Client: The target is a DUF1642 domain-containing protein from Lacticaseibacillus paracasei: MSEEKLYAVKTDEGEFLSFSDDGDSVWNKAVGHFETDKQKARSWAYNRGGHVVTFVEEPEKVVLTKEQAEIVEEARVSDIPATHISCYTDAYNSEESLLIKAYVNGYTVAKEKKYNVKVPKKWSGDDKHYWSKIRDGSVMLMWAYLSNKDYVIPNQQFTEAEIEHYGLQDCEKEEVTDDGK

The starting minibinder is: SSRRRVSELITEEEYEELQEALREAAGGRPVEVIVFDEDGLSGRGLVVPEDVSVEGLERFRERVEEIVREEDAREAFNYIVKKLIAIAERRRQ

The predicted pose of the binder on its target:
Amino acid sequence: MSEEKLYAVKTDEGEFLSFSDDGDSVWNKAVGHFETDKQKARSWAYNRGGHVVTFVEEPEKVVLTKEQAEIVEEARVSDIPATHISCYTDAYNSEESLLIKAYVNGYTVAKEKKYNVKVPKKWSGDDKHYWSKIRDGSVMLMWAYLSNKDYVIPNQQFTEAEIEHYGLQDCEKEEVTDDGK
Amino acid sequence: SSRRRVSELITEEEYEELQEALREAAGGRPVEVIVFDEDGLSGRGLVVPEDVSVEGLERFRERVEEIVREEDAREAFNYIVKKLIAIAERRRQ
């Protein structure tokens, strides 16, 4: 259960109330005094100026697929966003609730799994050659050593769909991790 | 060294003949035969139009057998061409 709200006093110009060691009001855009007692913050605003603002811990963002994110962004420009989400989701698997949370709180998009795909030793002569593609829309298939050189590495990462497209299902694959391994 | 020289794999004349044969297989459209060896990298490949025909690729495969003298180089290009043929066949479906 989320339990913590913090209160501060803020001007319309974005300055926060704090206090000097002597108790004098200090207004600062970078730092303010936080208070857990809302009535005490109200008293500060009444006596010192500004208005009370409420802070809560930012909720953890949900993770969406690319398709789900598209639904949410379409809902943002819709005159009927709740209806849009409901029409394009499957309520039986809690997708509607997920997308509503994403609409309100924001989201991140799941990274699609990428793989480096090996050329069999029979053809390359070693176990250090990987398949490469150059461009969408053209059929290019080549192999080279796996390298951290800029012109090679982005073209050596395949999705599962690309592996099927290029007919590489029979080749060994190694999942690419966030740290480039 | 794991580095292999391009000239030891195919001659410049063989490269030029492969390039022309690939262009003919693609109906005269832009193509590229790739063979390189630089800075610890080696590789080979083919670039063809997305709609290249199976028949054109099969003719190119026959030309590889005629043009490239070194057996390992022939088999490497043949393997790549087989993958391209599979792509072209899947596209017809």
């Amino acid at each position: 259960m989320s339990e913590e709200k913090l209160y501060a006093v803020k001007t319309d110009e974005g300055e926060f109330l704090s206090f000097s060691d002597d108790g004098d009001s200090v207004w600062n855009k970078a730092v303010g005094h936080f208070e857990t007692d809302k009535q005490k913050a109200r008293s500060w605003a009444y006596n010192r100026g500004g208005h009370v603002v409420t802070f809560v811990e930012e909720p953890e963002k949900v993770v969406l697929t690319k398709e789900q994110a598209e639904i949410v962004e379409e809902a943002r420009v819709s005159d009927i966003p709740a209806t849009h989400i409901s029409c394009y989701t499957d309520a039986y698997n809690s997708e509607e609730s997920l997308l509503i949370k994403a609409y309100v709180n924001g989201y991140t998009v799941a990274k699609e799994k990428k793989y480096n795909v090996k050329v069999p030793k029979k053809w390359s002569g070693d176990d250090k050659h990987y398949w490469s593609k150059i461009r969408d829309g053209s059929v290019m298939l080549m192999w080279a050593y796996l390298s951290n050189k800029d012109y090679v590495i982005p073209n050596q990462q395949f999705t599962e769909a690309e592996i099927e497209h290029y007919g590489l299902q029979d080749c060994e694959k190694e999942e690419v991790t966030d740290d480039g391994k | 060294s794991s580095r292999r020289r391009v000239s030891e794999l195919i001659t410049e004349e063989e490269y030029e003949e492969l390039q022309e044969a690939l262009r003919e297989a693609a109906g005269g459209r832009p193509v590229e035969v790739i063979v390189f060896d630089e800075d610890g990298l080696s590789g080979r490949g083919l670039v063809v139009p997305e709609d290249v025909s199976v028949e054109g690729l099969e003719r190119f495969r026959e030309r590889v057998e005629e043009i490239v003298r070194e057996e390992d180089a022939r088999e490497a290009f043949n393997y790549i061409v087989k993958k391209l043929i599979a792509i072209a066949e899947r596209r017809r479906q």

All structures and binding changes here are computed predictions, not laboratory measurements.

Tell me whether changing the binder's leucine 46 to alanine affects binding.

Consultant: It seems to: predicted binding weakens. Leu46, in the binder's second strand, pairs backbone to backbone with target Leu141, whereas the variant has no reliable placement. Alanine can form the same hydrogen bond, so the larger side chain may support the strand. The starting design remains our template, the best so far.

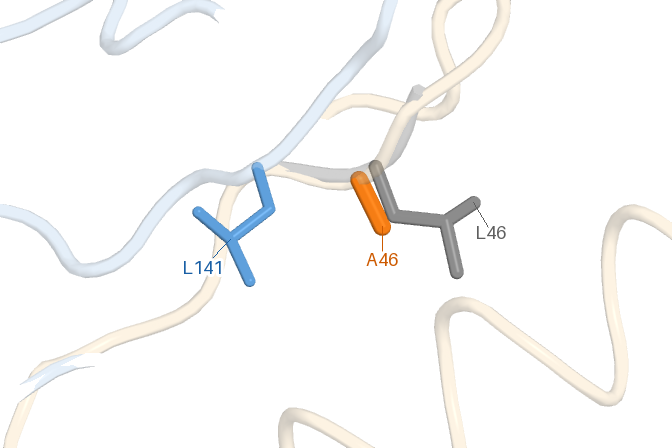
Leucine 46 to alanine beside target Leu141, with the old side chain gray, the new one orange and the target blue. The close-ups each come from a single predicted structure, whose polar contacts are dashed; a bond that most other predictions lack is treated as absent in the text.

Client: Are leucine 46 to valine and valine 48 to tyrosine bad news for binding?

Consultant: Yes, modelled binding suffers badly. These positions pair with the backbones of target Leu141 and Val139, and the variant no longer docks convincingly. Either replacement could disturb that pairing.

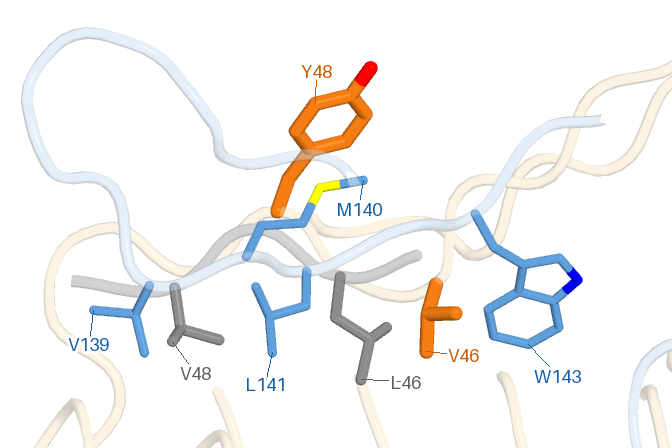
Leucine 46 to valine and valine 48 to tyrosine, near target Val139 and Leu141.

Client: Do leucine 41 to asparagine and isoleucine 87 to valine give better affinity than the template has?

Consultant: Yes, better predicted affinity. The binder's loop residue Leu41 rests against target Tyr145, which Asn41 only grazes. Val87, in the third helix, still meets target His165 and Tyr166, and binder Glu50 gains contact with target Ser138. A polar residue may suit the loop, but neither replacement is isolated. Both enter the template.

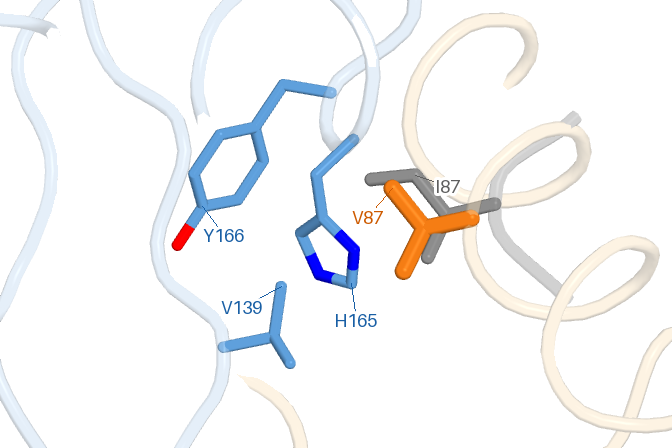
Isoleucine 87 to valine, near target Val139, His165 and Tyr166.

Client: Tell me whether glutamate 50 to phenylalanine with isoleucine 80 to tryptophan affects binding.

Consultant: It seems to: predicted binding weakens sharply, leaving no dependable pose. In the template, Glu50 lies along target Gly137 to Val139, and Ile80 fits against target Trp131 and Trp143. Bulky rings may crowd either site.

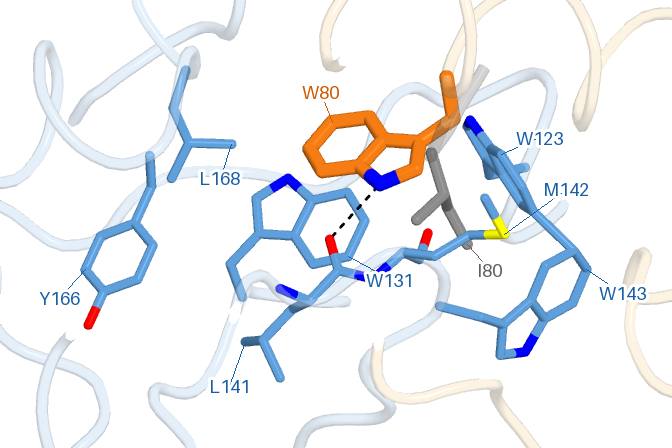
Isoleucine 80 to tryptophan, among target Trp131, Leu141 and Trp143.

Client: Is it bad news to combine arginine 44 to tyrosine, leucine 46 to isoleucine, alanine 76 to isoleucine and lysine 83 to methionine?

Consultant: Yes, computed binding suffers greatly, and the placement becomes uncertain. The template's Arg44 and Leu46 pair with the target strand, while its Ala76 touches target Trp143. Its Lys83 bonds to target Gly167's backbone and forms a salt bridge with Asp170. Methionine cannot supply that charge, though any of the four could be responsible.

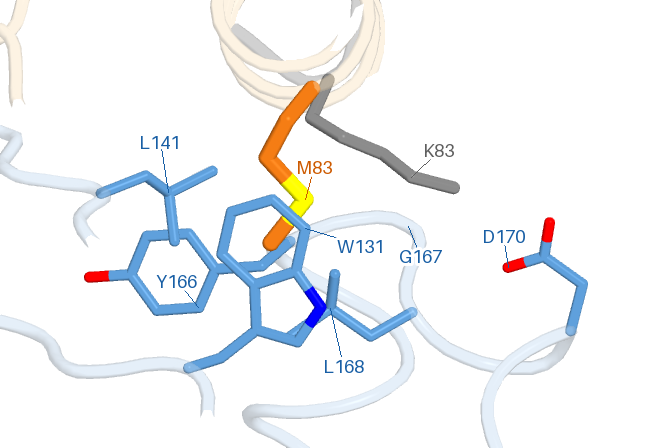
Lysine 83 to methionine, overlaid on the earlier pose near target Gly167 and Asp170.

Client: Does valine 47 to arginine give better affinity than the template has?

Consultant: Yes, better expected affinity. Val47 contacts only target Met140. Arg47 keeps that packing and adds a salt bridge to target Asp136 and a hydrogen bond to Ser138. Its long stem apparently covers the methionine while its charged tip reaches polar partners. This replacement is carried forward.

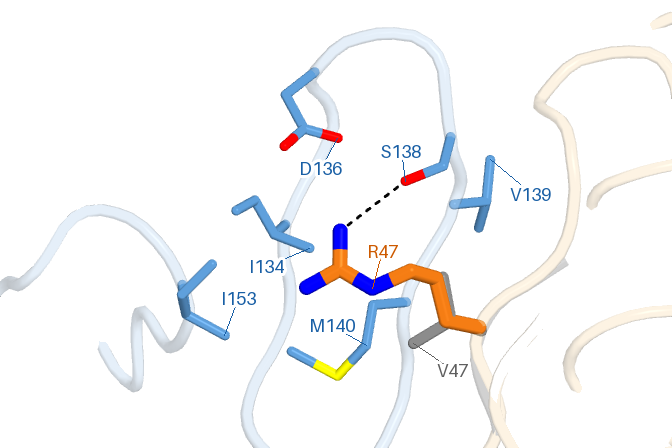
Valine 47 to arginine, near target Asp136, Ser138 and Met140.

Client: Tell me whether glycine 45 to tryptophan affects binding.

Consultant: It seems to: predicted binding falls steeply. Binder Gly45 just brushes target Leu141 and Met142, and with tryptophan no credible complex emerges. This spot in the paired strand probably lacks room for a large ring.

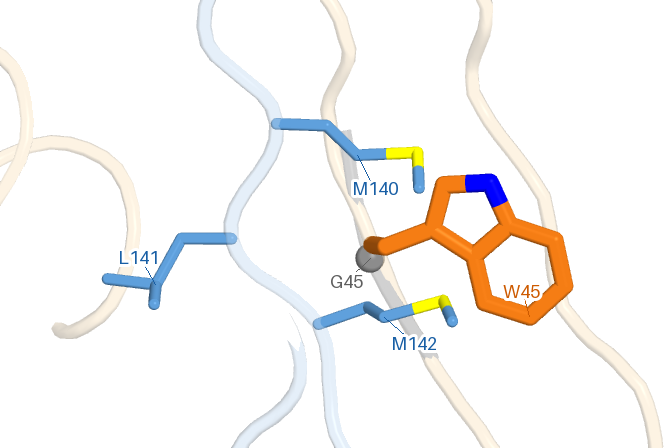
Glycine 45 to tryptophan, beside target Met140, Leu141 and Met142.

Client: Frankly, are valine 6 to alanine, valine 48 to alanine, tyrosine 79 to phenylalanine and isoleucine 80 to leucine bad news?

Consultant: Yes, modelled binding suffers heavily, and the binder shifts. Ala48 loses the backbone bond to target Val139, while Phe79 and Leu80 keep target Trp131 but leave Trp143. New contacts, including Ala6 with target His129 and Trp143, apparently cannot compensate.

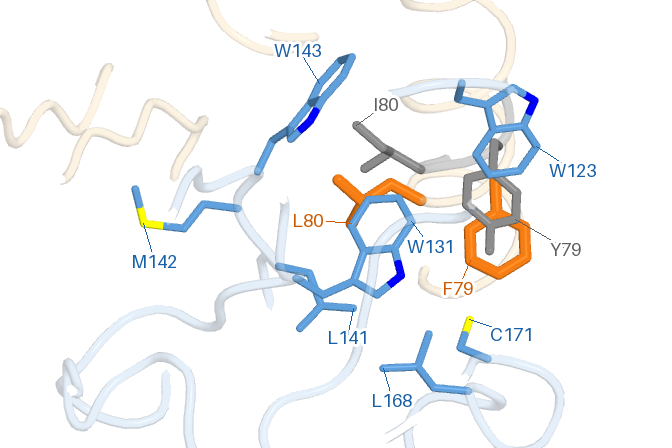
Tyrosine 79 to phenylalanine and isoleucine 80 to leucine, near target Trp123, Trp131 and Trp143.

Client: Does isoleucine 80 to methionine improve on the template's affinity?

Consultant: No, predicted affinity is far poorer. Both side chains touch target Trp131 and Trp143, so the contacts don't explain it. Isoleucine's stiffer, branched shape may fit those rings better.

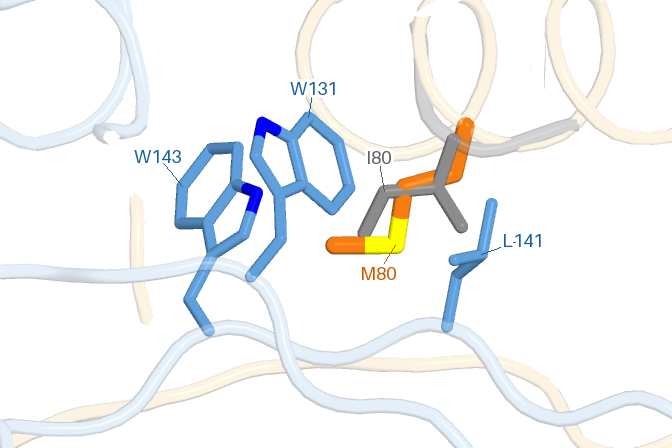
Isoleucine 80 to methionine, near target Trp131, Leu141 and Trp143.

Client: Tell me whether arginine 3 to methionine with leucine 46 to arginine affects binding.

Consultant: It seems to: computed binding is much weaker, with no trustworthy pose. Methionine cannot reproduce a hydrogen bond from Arg3's side chain to target Gly125's backbone, and Arg46 brings charge to the stretch paired with target Leu141. Either could hurt.

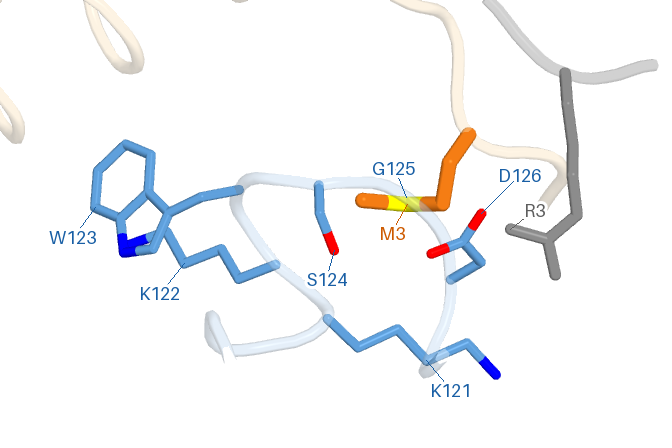
Arginine 3 to methionine, overlaid on the earlier pose near target Gly125 and Asp126.

Client: Is a step with asparagine 41 to arginine, leucine 46 to glutamate, glutamate 75 to methionine and arginine 90 to lysine bad news?

Consultant: Yes, predicted binding suffers severely, and docking is uncertain. In the template, Asn41 skims target Tyr145, Glu75 meets target Trp123, and Arg90 bonds to the backbones of target Glu164 and His165. Losing binder Leu46 is a plausible cause, given the alanine result, but it isn't isolated here.

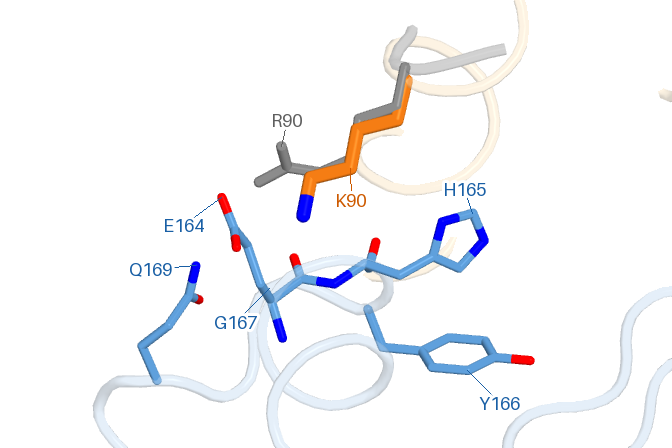
Arginine 90 to lysine, overlaid on the earlier pose near target Glu164 and His165.

Client: Does arginine 90 to lysine alone give better affinity than the template has?

Consultant: No, about equal predicted affinity. Lysine keeps the bonds to target Glu164 and His165, so either positive hydrogen bond donor seems to serve. That points to the other replacements in the previous step. The template keeps Arg90.

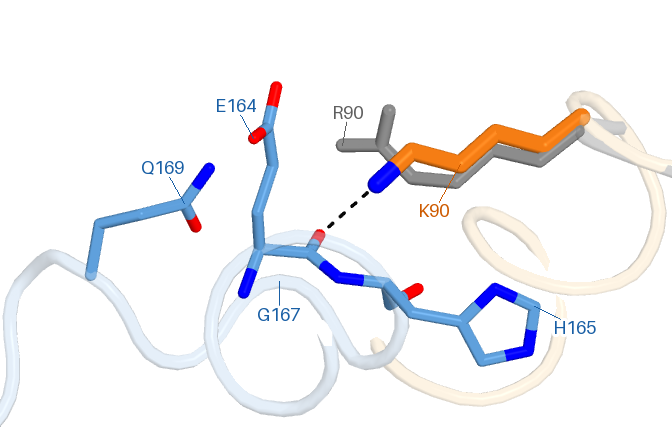
Arginine 90 to lysine, beside target Glu164 and His165.

Client: Tell me whether serine 42 to alanine with isoleucine 80 to valine affects binding.

Consultant: It seems to: modelled binding weakens greatly. Ala42 loses serine's hydrogen bonds to target His129. Val80 still reaches target Trp131 and Trp143, but may fill the space less well. The two effects can't be separated.

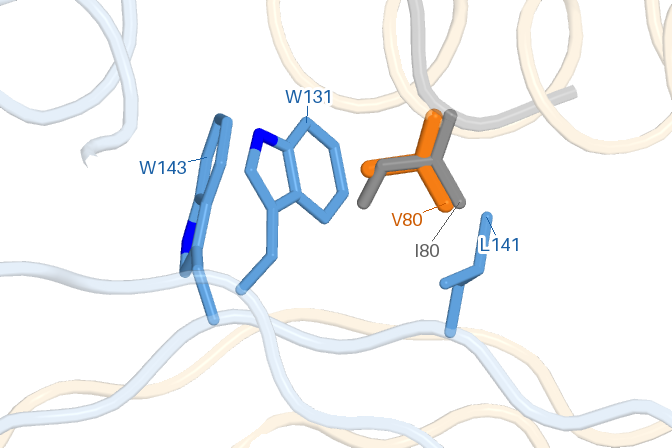
Isoleucine 80 to valine, near target Trp131, Leu141 and Trp143.

Client: Are leucine 9 to arginine, glycine 43 to arginine, arginine 44 to glutamine and aspartate 72 to asparagine bad news?

Consultant: No, good news: predicted binding rises. Where glycine made little contact, Arg43 lies against target Met142, Ala144 and Ile153. Gln44 preserves the pairing with target Trp143. Unlike the aspartate, Asn72 bonds to target Lys122's backbone and touches Trp123, while position 9 still has no steady partner.

Binder Glu75 also gains a salt bridge to target Lys122, though binder Ser42 loses its bond to target His129. The broader contact may explain the gain, and all four replacements join the template.

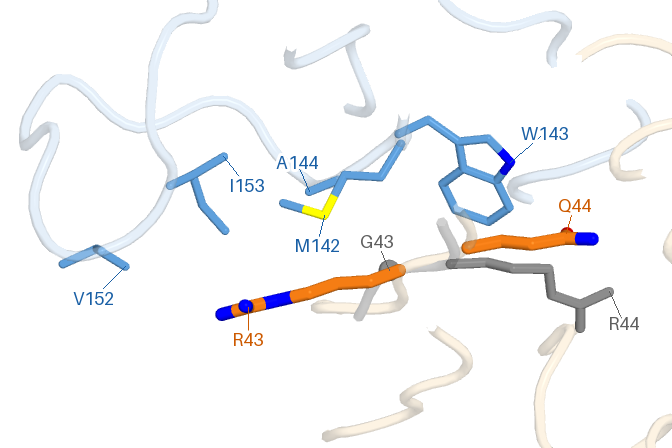
Glycine 43 to arginine and arginine 44 to glutamine, near target Met142, Trp143, Ala144 and Ile153.

Client: Does glutamine 44 to phenylalanine give better affinity than this template has?

Consultant: No, expected affinity is about equal. Both residues lean on target Trp143 and bond to it through the backbone, which probably explains the tolerance. Gln44 stays.

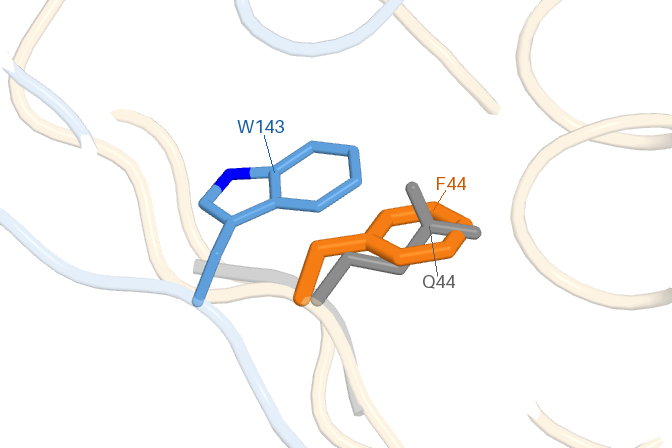
Glutamine 44 to phenylalanine, beside target Trp143.

Client: Tell me whether valine 6 to isoleucine affects binding.

Consultant: It doesn't appear to in the predictions. Neither side chain in this binder loop makes lasting contact with the target, and Val6 stays.

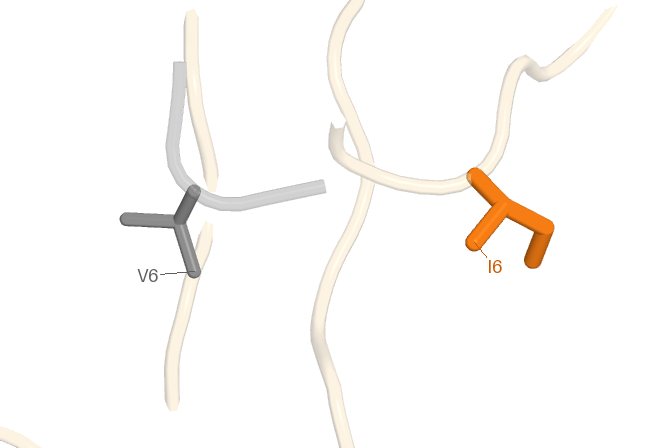
Valine 6 to isoleucine, with the old binder overlaid on the new pose and no target residue close enough to draw.

Client: Are serine 42 to valine, asparagine 72 to isoleucine, leucine 84 to tryptophan and arginine 91 to glutamate bad news?

Consultant: Yes, computed binding suffers badly, with no convincing placement. Glu91 might relieve repulsion from target Arg135, but Ile72 lacks the amide for bonding to target Lys122. Val42 could alter the fit against target Trp143, and Trp84 may crowd target Val139 and Leu141, which leucine only grazes.

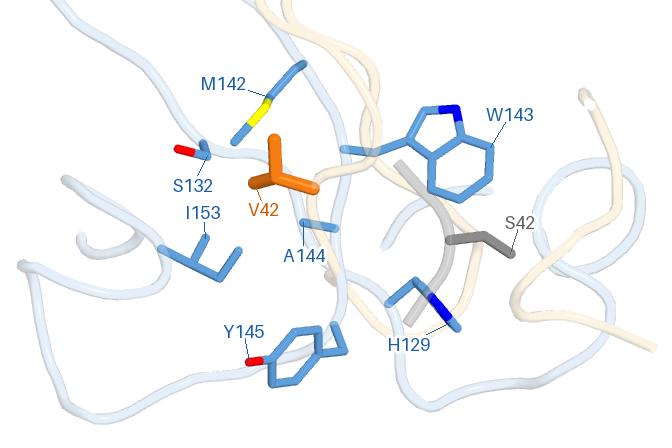
Serine 42 to valine, overlaid on the earlier pose near target His129 and Trp143.

Client: Do valine 48 to isoleucine and alanine 76 to isoleucine give better affinity than the template has?

Consultant: No, poorer predicted affinity. Ile48 adds packing against target Val139, and Ile76 against target Trp143. However, binder Glu50 and Asn72 lose their bonds to the backbones of target Gly137 and Lys122. The extra bulk may nudge those neighbours away.

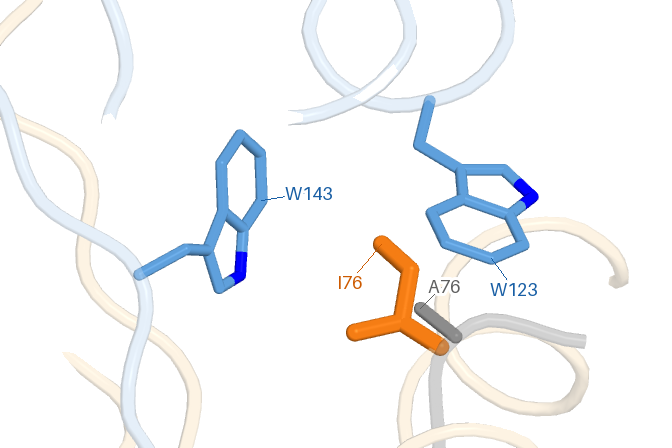
Alanine 76 to isoleucine, near target Trp123 and Trp143.

Client: Which design comes out best overall?

Consultant: The template carrying Arg9, Asn41, Arg43, Gln44, Arg47, Asn72 and Val87. It is predicted to bind far better than the start, with a confidently modelled interface.

Its sequence is: SSRRRVSERITEEEYEELQEALREAAGGRPVEVIVFDEDGNSRQGLRVPEDVSVEGLERFRERVEEIVREENAREAFNYIVKKLIAVAERRRQ

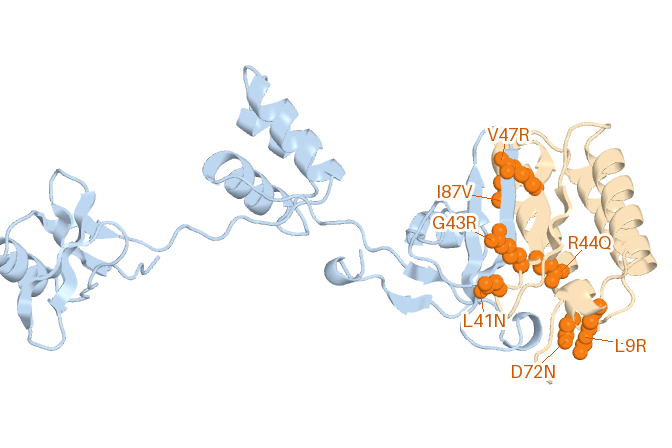
The whole final complex, with the target pale blue, the binder pale orange and side chains that differ from the start as orange spheres.

Client: What does this target want from a binder?

Consultant: The predictions favor a binder strand whose positions 44, 46 and 48 pair with the backbones of target Trp143, Leu141 and Val139. Along it, they favor Gly45, Leu46 and Val48, plus a long, positive side chain at 47 to reach target Asp136 and Ser138. Binder position 44 tolerates either glutamine or phenylalanine.

They also favor a binder helix that sets aromatic Tyr79 and branched Ile80 against the hydrophobic patch around target Trp131. Its Lys83 and a positive residue at 90 offer hydrogen bonds to the target backbone. Binder Arg43, Asn72, Asn41 and Val87 are supported only as parts of combinations.

On the binder, the predictions argue against tryptophan at 45, alanine at 46 and methionine at 80. Every variant that replaces Leu46 or Ile80 fares worse, even with a similar side chain, although most carry other replacements too.